The target is a response regulator from an *Imperialibacter* two-component system, of unclassified family, and the sequence used may cover only one domain. The binder is a nanobody (VHH) modelled against a site formed by a strand and the helices and loops around it.

Target sequence: MIQETEDQPYLLLADDSEEDADLTARVLRGGKLIEHVVHFYDGAQLLDYVFSSSFRAHPLLLLLDLDMPKTHGLEVLRKMKGDGDKKHIPVVVMSGCSDEGVIKQTYELGVNGFVRKHTQFEKFKEEILHVGEFWLKTNYYPGFWNSRQV

Starting nanobody: QVQLQESGGGLVQAGGSLRLSCTTSGRTSSILEMSWFRQAPGEEREFVGAINLLIGYTYYADSVKGRFTISRDNAKNTFYLQMNSLKTEDTAVYYCAASRDGMFRYSAEYYDYWGQGTQVTVSS

Computed backbone of the complex, before any changes:
Amino acid sequence: MIQETEDQPYLLLADDSEEDADLTARVLRGGKLIEHVVHFYDGAQLLDYVFSSSFRAHPLLLLLDLDMPKTHGLEVLRKMKGDGDKKHIPVVVMSGCSDEGVIKQTYELGVNGFVRKHTQFEKFKEEILHVGEFWLKTNYYPGFWNSRQV
Amino acid sequence: QVQLQESGGGLVQAGGSLRLSCTTSGRTSSILEMSWFRQAPGEEREFVGAINLLIGYTYYADSVKGRFTISRDNAKNTFYLQMNSLKTEDTAVYYCAASRDGMFRYSAEYYDYWGQGTQVTVSS
């Protein structure tokens, strides 16, 4: 079994598409941006983990699909950014929807970024690499400064 | 290169309890997720529950939530499924599975390693 679980940097991914989640993880790993991606199929499952006593406080980023069927991504964003202990976790929304009203609503809730989810593989890969390069390699976090591998 | 072996199956009365074990061997250091699946005759394999070994989070299918509990013993390289309040609908062959990618997967196709299965029969 795995021998090292504590203090390993990881990314949270909430997306109801197994195919999109698999591709995202492969792109990030192939770009050497992060090794560990923890995927949740719906927002309720993600929130159950994040607000549980077993939550590990080192996720570098949440990639959030807005269009999950059981718990809408906006509700996830609201709960994350409304909590004094969780609001520091960067949240980048990935959505096939580019409705200006939805985008505005995510920024009013405190999203850290909104990225269009492309159906074409090369554009999808390019967007994931851009998000990963900034948030996982360039961005600095409270408490993670000295543990960053640059 | 990873070997999985289930044990602990058997016959039990409805309302009873049973504990399944999955012993792992080989190159186990690459395993990031362990899960249980089950298959009733004529049915497809059904997800039961999993543990992400990186973050220690467990999750379960709705049909077993609150009745089944997953745990592990790293010293024994063993992964457990505690099944309580068993129903006749829980009758199936139970399989343990392992994945190297650490992503929570409901679909059997994403698991790299499988055990041979152990029969659980719940009588009324």
């Amino acid at each position: 079994m795995i021998q090292e679980t504590e203090d390993q940097p990881y990314l949270l991914l909430a997306d109801d598409s197994e195919e999109d989640a698999d591709l995202t993880a492969r792109v990030l790993r192939g770009g050497k941006l992060i090794e560990h991606v923890v995927h949740f199929y719906d927002g309720a499952q993600l929130l159950d983990y994040v607000f549980s006593s077993s939550f590990r406080a080192h996720p570098l980023l949440l990639l959030l699909d807005l269009d999950m069927p059981k718990t809408h991504g906006l509700e996830v964003l609201r709960k994350m950014k409304g909590d004094g202990d969780k609001k520091h976790i960067p949240v980048v929304v990935m959505s096939g929807c580019s409705d200006e009203g939805v985008i505005k609503q995510t920024y009013e809730l405190g999203v850290n970024g909104f990225v269009r989810k492309h159906t074409q593989f090369e554009k999808f890969k390019e967007e994931i690499l851009h998000v990963g390069e900034f948030w996982l390699k360039t961005n600095y976090y409270p408490g993670f400064w000295n543990s960053r591998q640059v | 290169q990873v070997q999985l072996q289930e044990s602990g199956g058997g016959l039990v009365q409805a309302g009873g309890s049973l504990r399944l074990s999955c012993t792992t061997s080989g190159r186990t250091s690459s395993i990031l997720e362990m899960s249980w699946f089950r298959q009733a005759p004529g049915e497809e394999r059904e997800f039961v529950g999993a543990i992400n070994l990186l973050i220690g989070y467990t999750y379960y299918a709705d049909s077993v939530k609150g009745r089944f509990t997953i745990s592990r013993d790293n010293a024994k390289n063993t992964f457990y499924l505690q099944m309580n309040s068993l129903k006749t609908e829980d009758t199936a062959v139970y399989y343990c599975a392992a994945s190297r990618d650490g992503m929570f997967r409901y679909s059997a196709e994403y698991y790299d390693y499988w055990g041979q299965g152990t029969q659980v029969t719940v009588s009324s």

Numbering runs sequentially along each chain and follows no antibody scheme. At the start, the binder's CDR3 lies against target helix residues E18, A21, D22 and A25 and the stretch from V38 to Y41. CDR2 meets target residues including Y10, V38, F40, D48 and Y49, while CDR1 reaches the target's N-terminus. All structures and binding outcomes here come from computation, and none from experiment.

Each candidate carries edits to the reference, the best nanobody so far, which is initially the starting design.

## Candidate 1: M103H

M103 in CDR3 rests against target A21, A25 and H39. Replacing it with histidine is predicted to destabilize the complex, and the edit is dropped. No reliable binding pose emerges. A rigid, polar ring probably suits the small nonpolar surface of the alanines less well than flexible methionine.

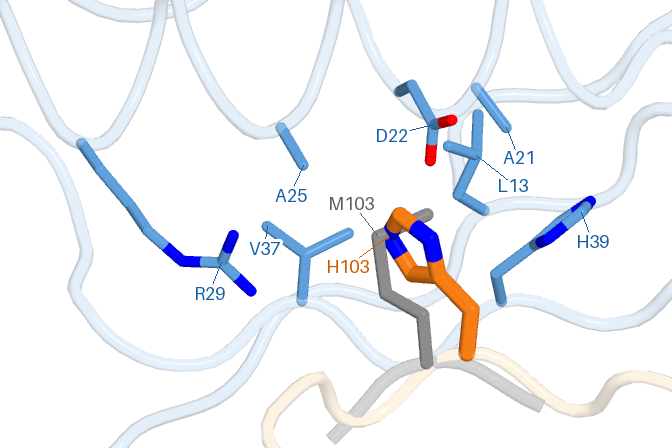
M103H near target A21, A25 and H39, with the old side chain in gray, the new one in orange and target residues in blue. Throughout, dashed lines are the polar contacts of just the one model drawn; only those that persist from model to model count as bonds in the text.

## Candidate 2: L32Y/I55Q/F104E

L32 in CDR1 touches target I2 and H36, I55 in CDR2 meets Y10, V38 and Y49, and F104 in CDR3 lies along V38 to F40. Predicted affinity falls sharply, so the reference stands. The binder cannot be placed with confidence. Putting glutamine and charged glutamate against largely nonpolar surfaces is a plausible cause, though the edits cannot be separated.

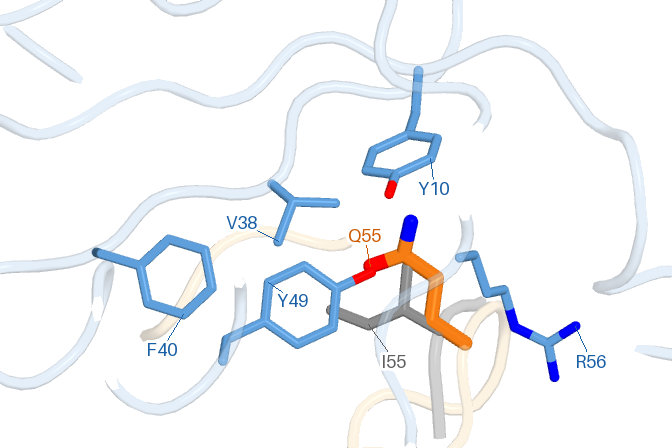
I55Q, with the variant laid onto the earlier design's pose, near target Y10, V38 and Y49.

## Candidate 3: F104L

Besides covering target V38, H39 and F40, binder F104 makes a backbone hydrogen bond to Y41. With leucine, predicted affinity is about unchanged, and the reference is kept. L104 still touches H39 and F40 but loses V38 and the hydrogen bond. A smaller hydrophobic side chain appears sufficient in this setting.

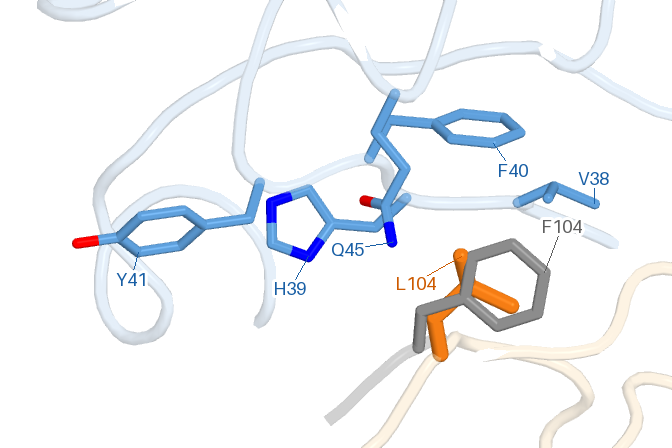
F104L beside target V38, H39, F40 and Y41.

## Candidate 4: Y106L/S107T/E109R

In CDR3, Y106 leans on target Y41 and hydrogen-bonds to Q45 and, through its backbone, to E18. S107 also bonds to E18, while E109 has no lasting target contact. The combination is predicted to stabilize the complex and becomes the reference.

L106 keeps the E18 and Y41 contacts and adds a backbone bond to Y41, T107 retains the E18 bond, and R109 stays free of the target. Binder Y59 now engages Q45, although Y57 no longer packs against D48, nor F104 against V38. The smaller leucine may make room for Y59, but no single edit can be credited.

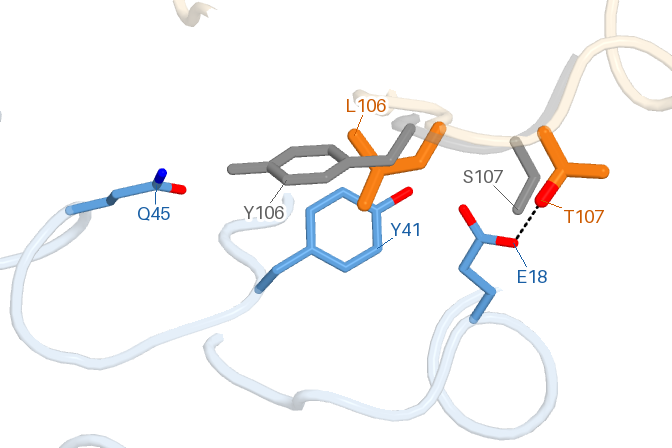
Y106L and S107T with target E18, Y41 and Q45.

## Candidate 5: L54E/D101R/L106V

L54 in CDR2 touches target Y10 and H36. In CDR3, D101 sits near the like-charged target D22 and makes a backbone bond to R29, while L106 engages E18 and Y41. These edits are predicted to destabilize the complex strongly and are discarded. The pose is uncertain. Arginine might relieve repulsion from D22 only to meet it at R29, and the other edits may cost nonpolar contact.

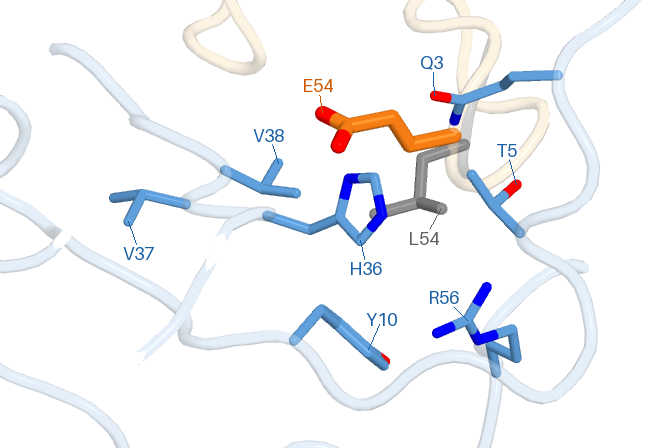
L54E among target T5, Y10, H36 and R56.

## Candidate 6: N52S

N52 in CDR2 only grazes target V38. Predicted affinity rises with serine, and the edit is carried forward. S52 has no persistent target contact, but binder Y57 regains its packing against D48 while L54 leaves Y10. The benefit is probably indirect, with a smaller side chain letting the loop settle differently.

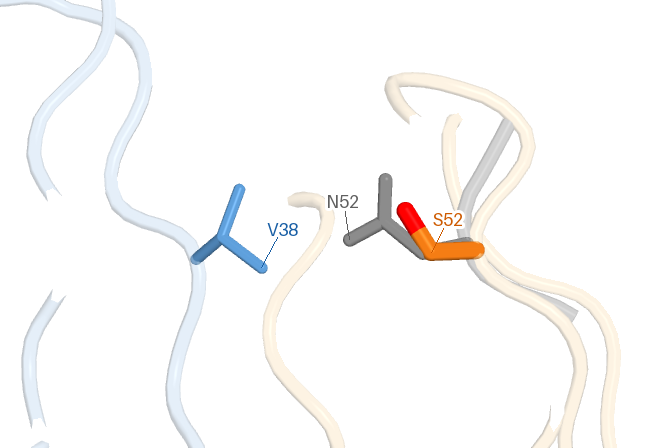
N52S beside target V38.

## Candidate 7: M34V

M34 in CDR1 makes no sustained contact with the target. Valine leaves predicted affinity essentially level, so the reference keeps methionine. V34 is likewise off the interface, and the loss of a contact between binder N74 and target M1 seems to matter little.

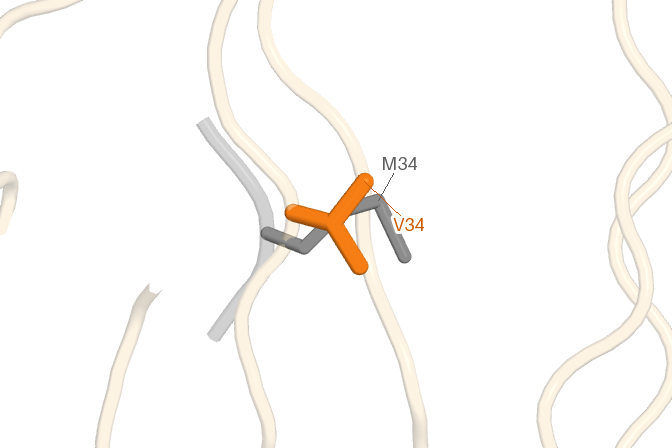
M34V, with no target residue close enough to be drawn.

## Candidate 8: M103F/L106P/T107S

Binder M103 sits among target A21, A25, V37 and H39. L106 rests on Y41, and both L106 and T107 hydrogen-bond to E18. A large fall in predicted affinity leaves the reference in place. F103 trades A21 for D22, and neither P106 nor S107 bonds to E18. Proline lacks a backbone NH to donate, which may help explain the release of E18, although the bulkier F103 could also contribute.

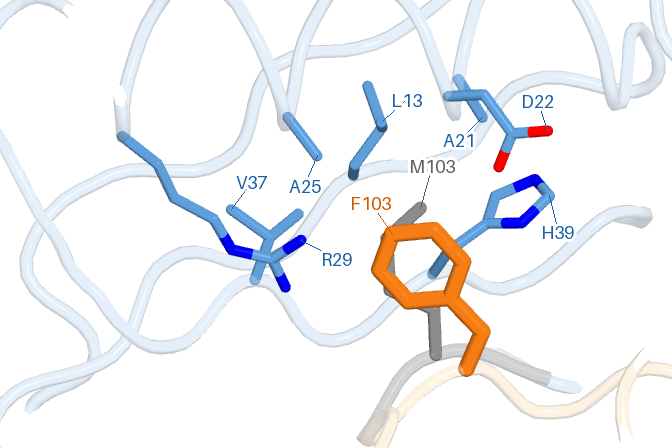
M103F near target A21, D22, A25, V37 and H39.

## Candidate 9: S29Y/Y57L/Y59H

S29 in CDR1 has no regular target partner. In CDR2, Y57 spans target F40, D48 and Y49 and hydrogen-bonds to D48 and the Q45 backbone, while Y59 touches Y41 and Q45. The set is predicted to destabilize the complex markedly and is rejected. L57 reaches only F40, H59 bonds to Q45, and Y29 finds no partner. Losing the broad ring and hydroxyl of Y57 is the likeliest cost.

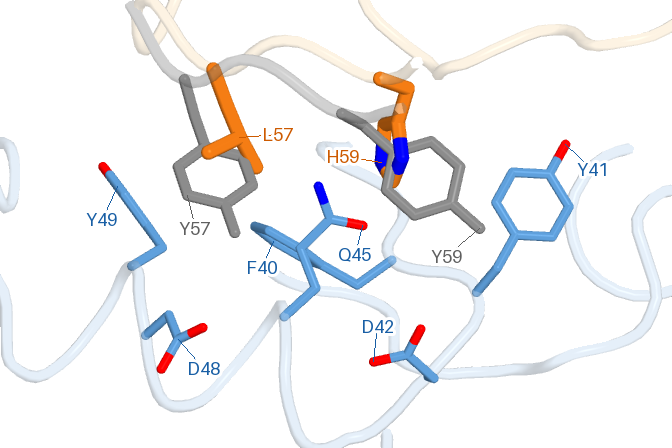
Y57L and Y59H with target F40, Y41, Q45, D48 and Y49.

## Candidate 10: Y57Q/D101Q/L106W

Binder Y57 covers target F40, D48 and Y49, D101 makes a backbone bond to R29, and L106 meets E18 and Y41. Predicted affinity falls steeply, and none of the edits is kept. Without a dependable pose, explanations are tentative: glutamine cannot supply an aromatic face, and tryptophan may crowd Y41.

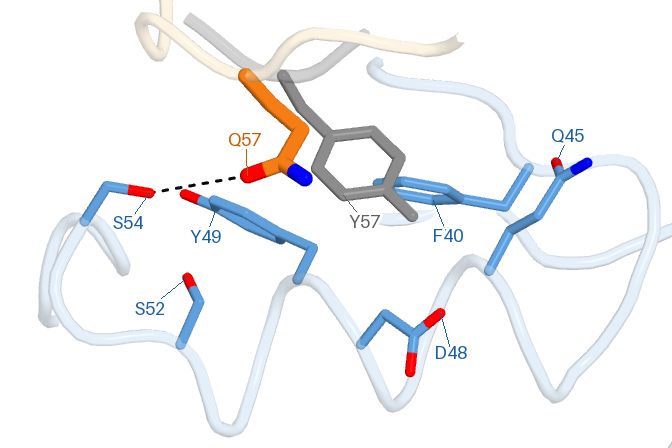
Y57Q near target F40, Q45, D48 and Y49.

## Candidate 11: L54H/G102I/F104L

Binder L54 contacts target T5 and H36, G102 in CDR3 brushes V37 and V38, and the F104 backbone bonds to Y41. Together the edits are predicted to destabilize the complex severely, so the reference holds. The binding geometry is unresolved. Isoleucine may not fit where glycine approaches the target strand, but the other edits could share the blame.

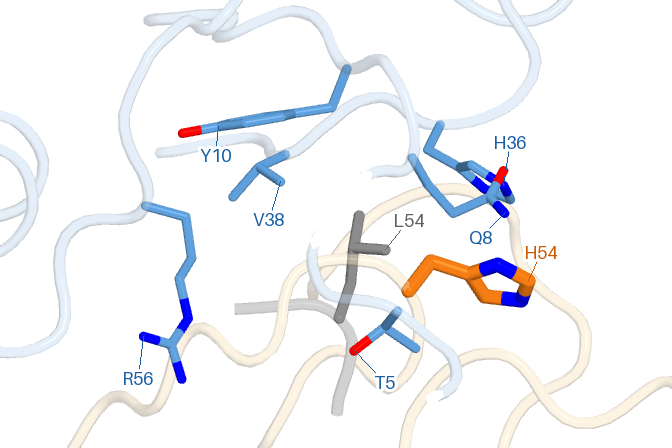
L54H near target T5, Y10, H36 and R56.

## Candidate 12: E33L/M34V/Y59L

E33 and M34 in CDR1 lack stable target contacts, whereas Y59 lies against target Y41 and Q45. Predicted affinity rises, making this candidate the reference.

L59 keeps the Q45 contact, and L33 and V34 remain off the interface. Binder D101 exchanges its backbone bond to target R29 for a salt bridge, which may contribute. M34V alone makes little difference, which points toward the other edits or their combination, but the contacts do not settle the cause.

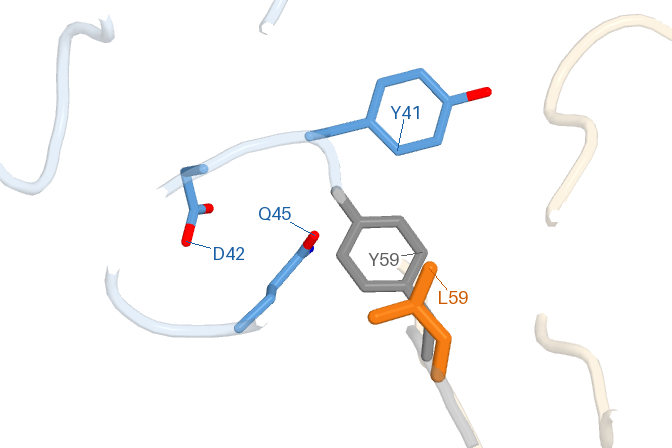
Y59L beside target Y41, D42 and Q45.

## Candidate 13: L59S/G102W/M103Y

Binder L59 touches target Q45, G102 skims V37, and M103 nestles among A21, A25, V37 and H39. The candidate is set aside because predicted affinity falls far below that of the reference. S59 bonds to Q45, W102 lies on D22 and A25, and Y103 moves to H36, V37 and V38. Binder R105 loses its salt bridge to D22, and F104 leaves F40. The large rings appear to force CDR3 into a poorer arrangement.

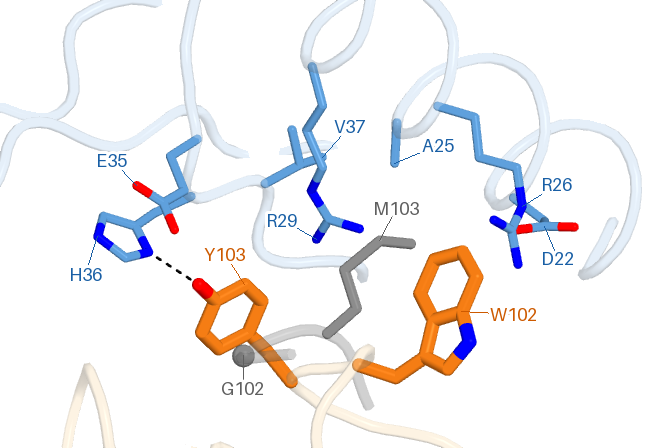
M103Y and G102W with target D22, A25, H36 and V37.

## Candidate 14: F104L

In the current reference, binder F104 rests on target F40 and bonds through its backbone to Y41. Here leucine is predicted to destabilize the complex greatly, and phenylalanine stays. L104 preserves the bond but loses F40, a contact it retains in candidate 3. Leucine may be tolerated only when the surrounding interface lets it reach F40, so an edit that is neutral in one background can be costly in another.

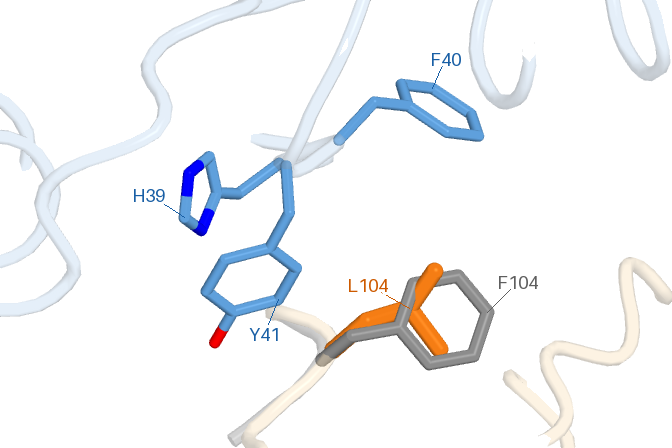
F104L next to target H39, F40 and Y41.

## Candidate 15: S52G/I55Y/F104Y

Binder S52 has no consistent target contact, I55 fits among target Y10, V38 and Y49, and F104 engages F40 and Y41. Predicted affinity falls by a wide margin, and the reference is retained. No convincing pose is found. Tyrosine may be too large for position 55, though a more flexible CDR2 or the added hydroxyl at 104 could also matter.

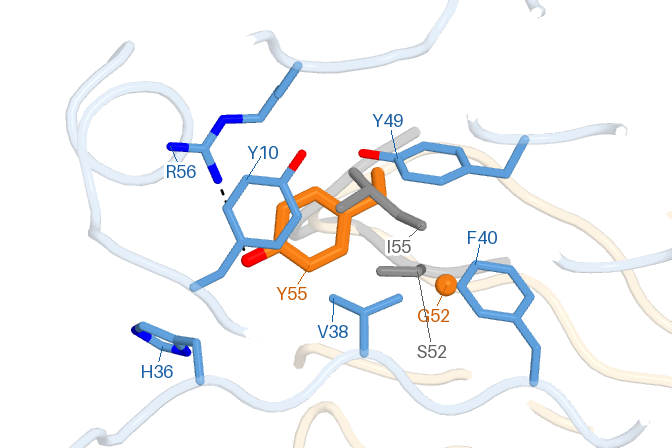
I55Y and S52G near target Y10, V38, F40 and Y49.

## Candidate 16: L32N/L106F/T107A

Binder L32 lightly contacts target T5 and H36, while L106 lies on Y41 and joins T107 in bonding to E18. The edits are predicted to destabilize the complex substantially and are not adopted. N32 remains marginal and F106 still meets Y41, but the E18 hydrogen bonds from both CDR3 positions disappear. Since tyrosine at 106 supports that backbone bond in the starting design, removal of the hydroxyl at 107 is a likelier cause than the ring.

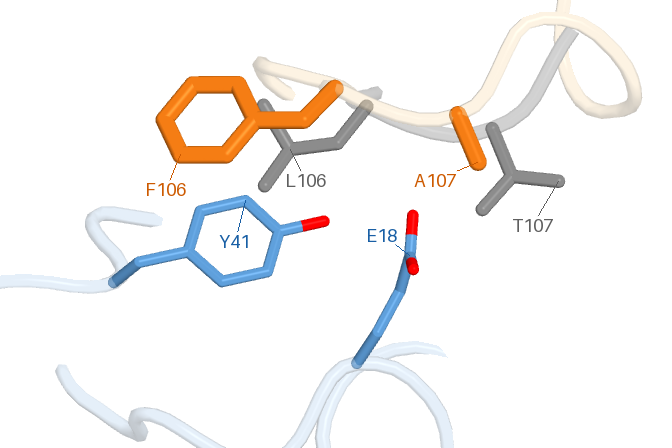
L106F and T107A with target E18 and Y41.

## Candidate 17: M103V

Binder M103 bridges target A21 and A25 on the helix and V37 and H39 on the strand. With this single edit, predicted affinity falls sharply, so methionine remains. The variant has no trustworthy pose. Valine is hydrophobic but short and branched, suggesting that this position needs reach and flexibility as well as nonpolar character.

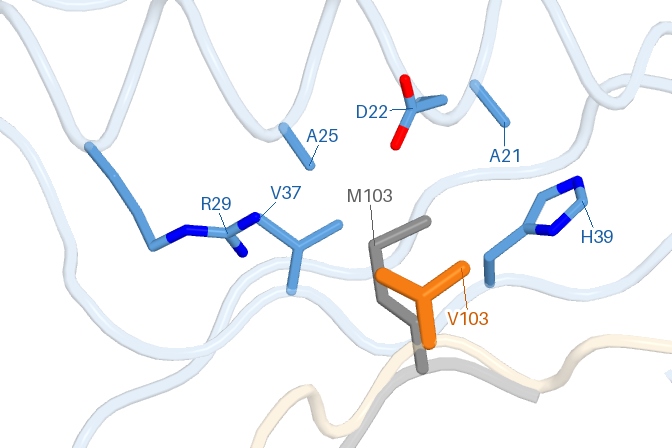
M103V among target A21, A25, V37 and H39.

## Candidate 18: Y57K/T107Y/Y110H

Binder Y57 lies across target F40, D48 and Y49, T107 bonds to E18, and Y110 in CDR3 touches E18 and D22. This combination is predicted to destabilize the complex heavily, leaving the reference unchanged. Its contacts cannot be assigned reliably. Lysine could in principle pair with D48 but would forfeit aromatic packing, and tyrosine at 107 may be too long to hold E18.

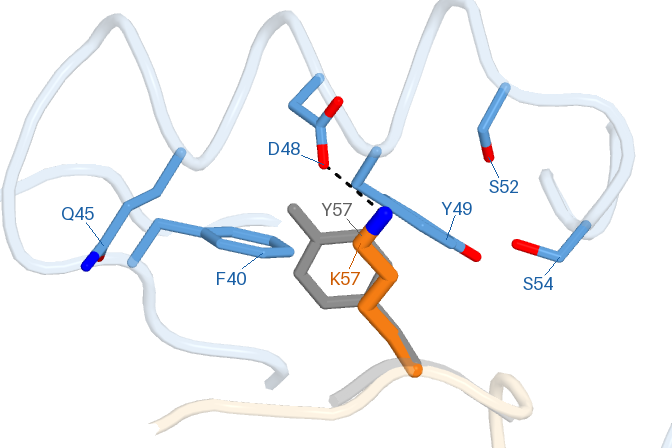
Y57K near target F40, Q45, D48 and Y49.

## Final design and target preferences

The best design is candidate 12, which carries E33L/M34V/N52S/Y59L/Y106L/S107T/E109R relative to the start. Its predicted affinity is far higher than that of the starting nanobody, and its interface is modelled with confidence.

Final nanobody: QVQLQESGGGLVQAGGSLRLSCTTSGRTSSILLVSWFRQAPGEEREFVGAISLLIGYTLYADSVKGRFTISRDNAKNTFYLQMNSLKTEDTAVYYCAASRDGMFRLTARYYDYWGQGTQVTVSS

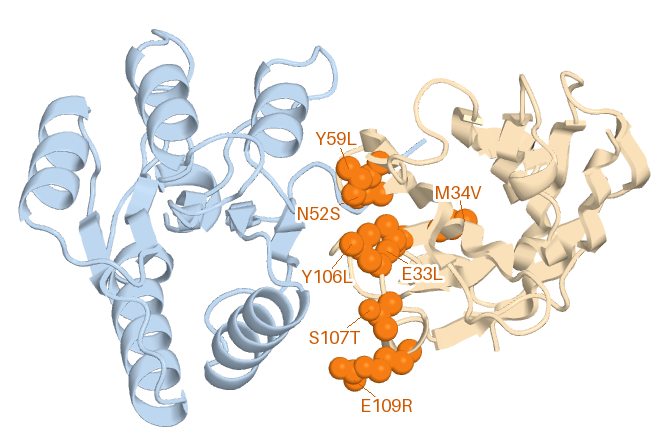
The whole final complex, with the target in pale blue, the binder in pale orange and side chains that differ from the start as orange spheres.

The predictions favor an interface carried by CDR3 and CDR2. The clearest evidence, from single edits, supports a long, flexible methionine at binder position 103 between the target helix and strand, phenylalanine at 104 against target F40, and a small serine at 52.

Combined edits suggest the rest. In CDR3, they favor glycine at 102, leucine at 106 against target Y41, and a small hydroxyl-bearing residue at 107 to hold E18. In CDR2, they favor leucines at 54 and 59, isoleucine at 55 among target Y10, V38 and Y49, and tyrosine at 57 to cover F40 and Y49 while bonding to D48. Modelled salt bridges from binder D101, R105 and framework D62 to target R29, D22 and K70, respectively, complement this packing.

The predictions disfavor shortening M103 or replacing it with a ring. Less certainly, they argue against bulk at 102, polar or oversized side chains at 55, loss of the aromatic ring at 57, and edits that break the hydrogen bonds to target E18.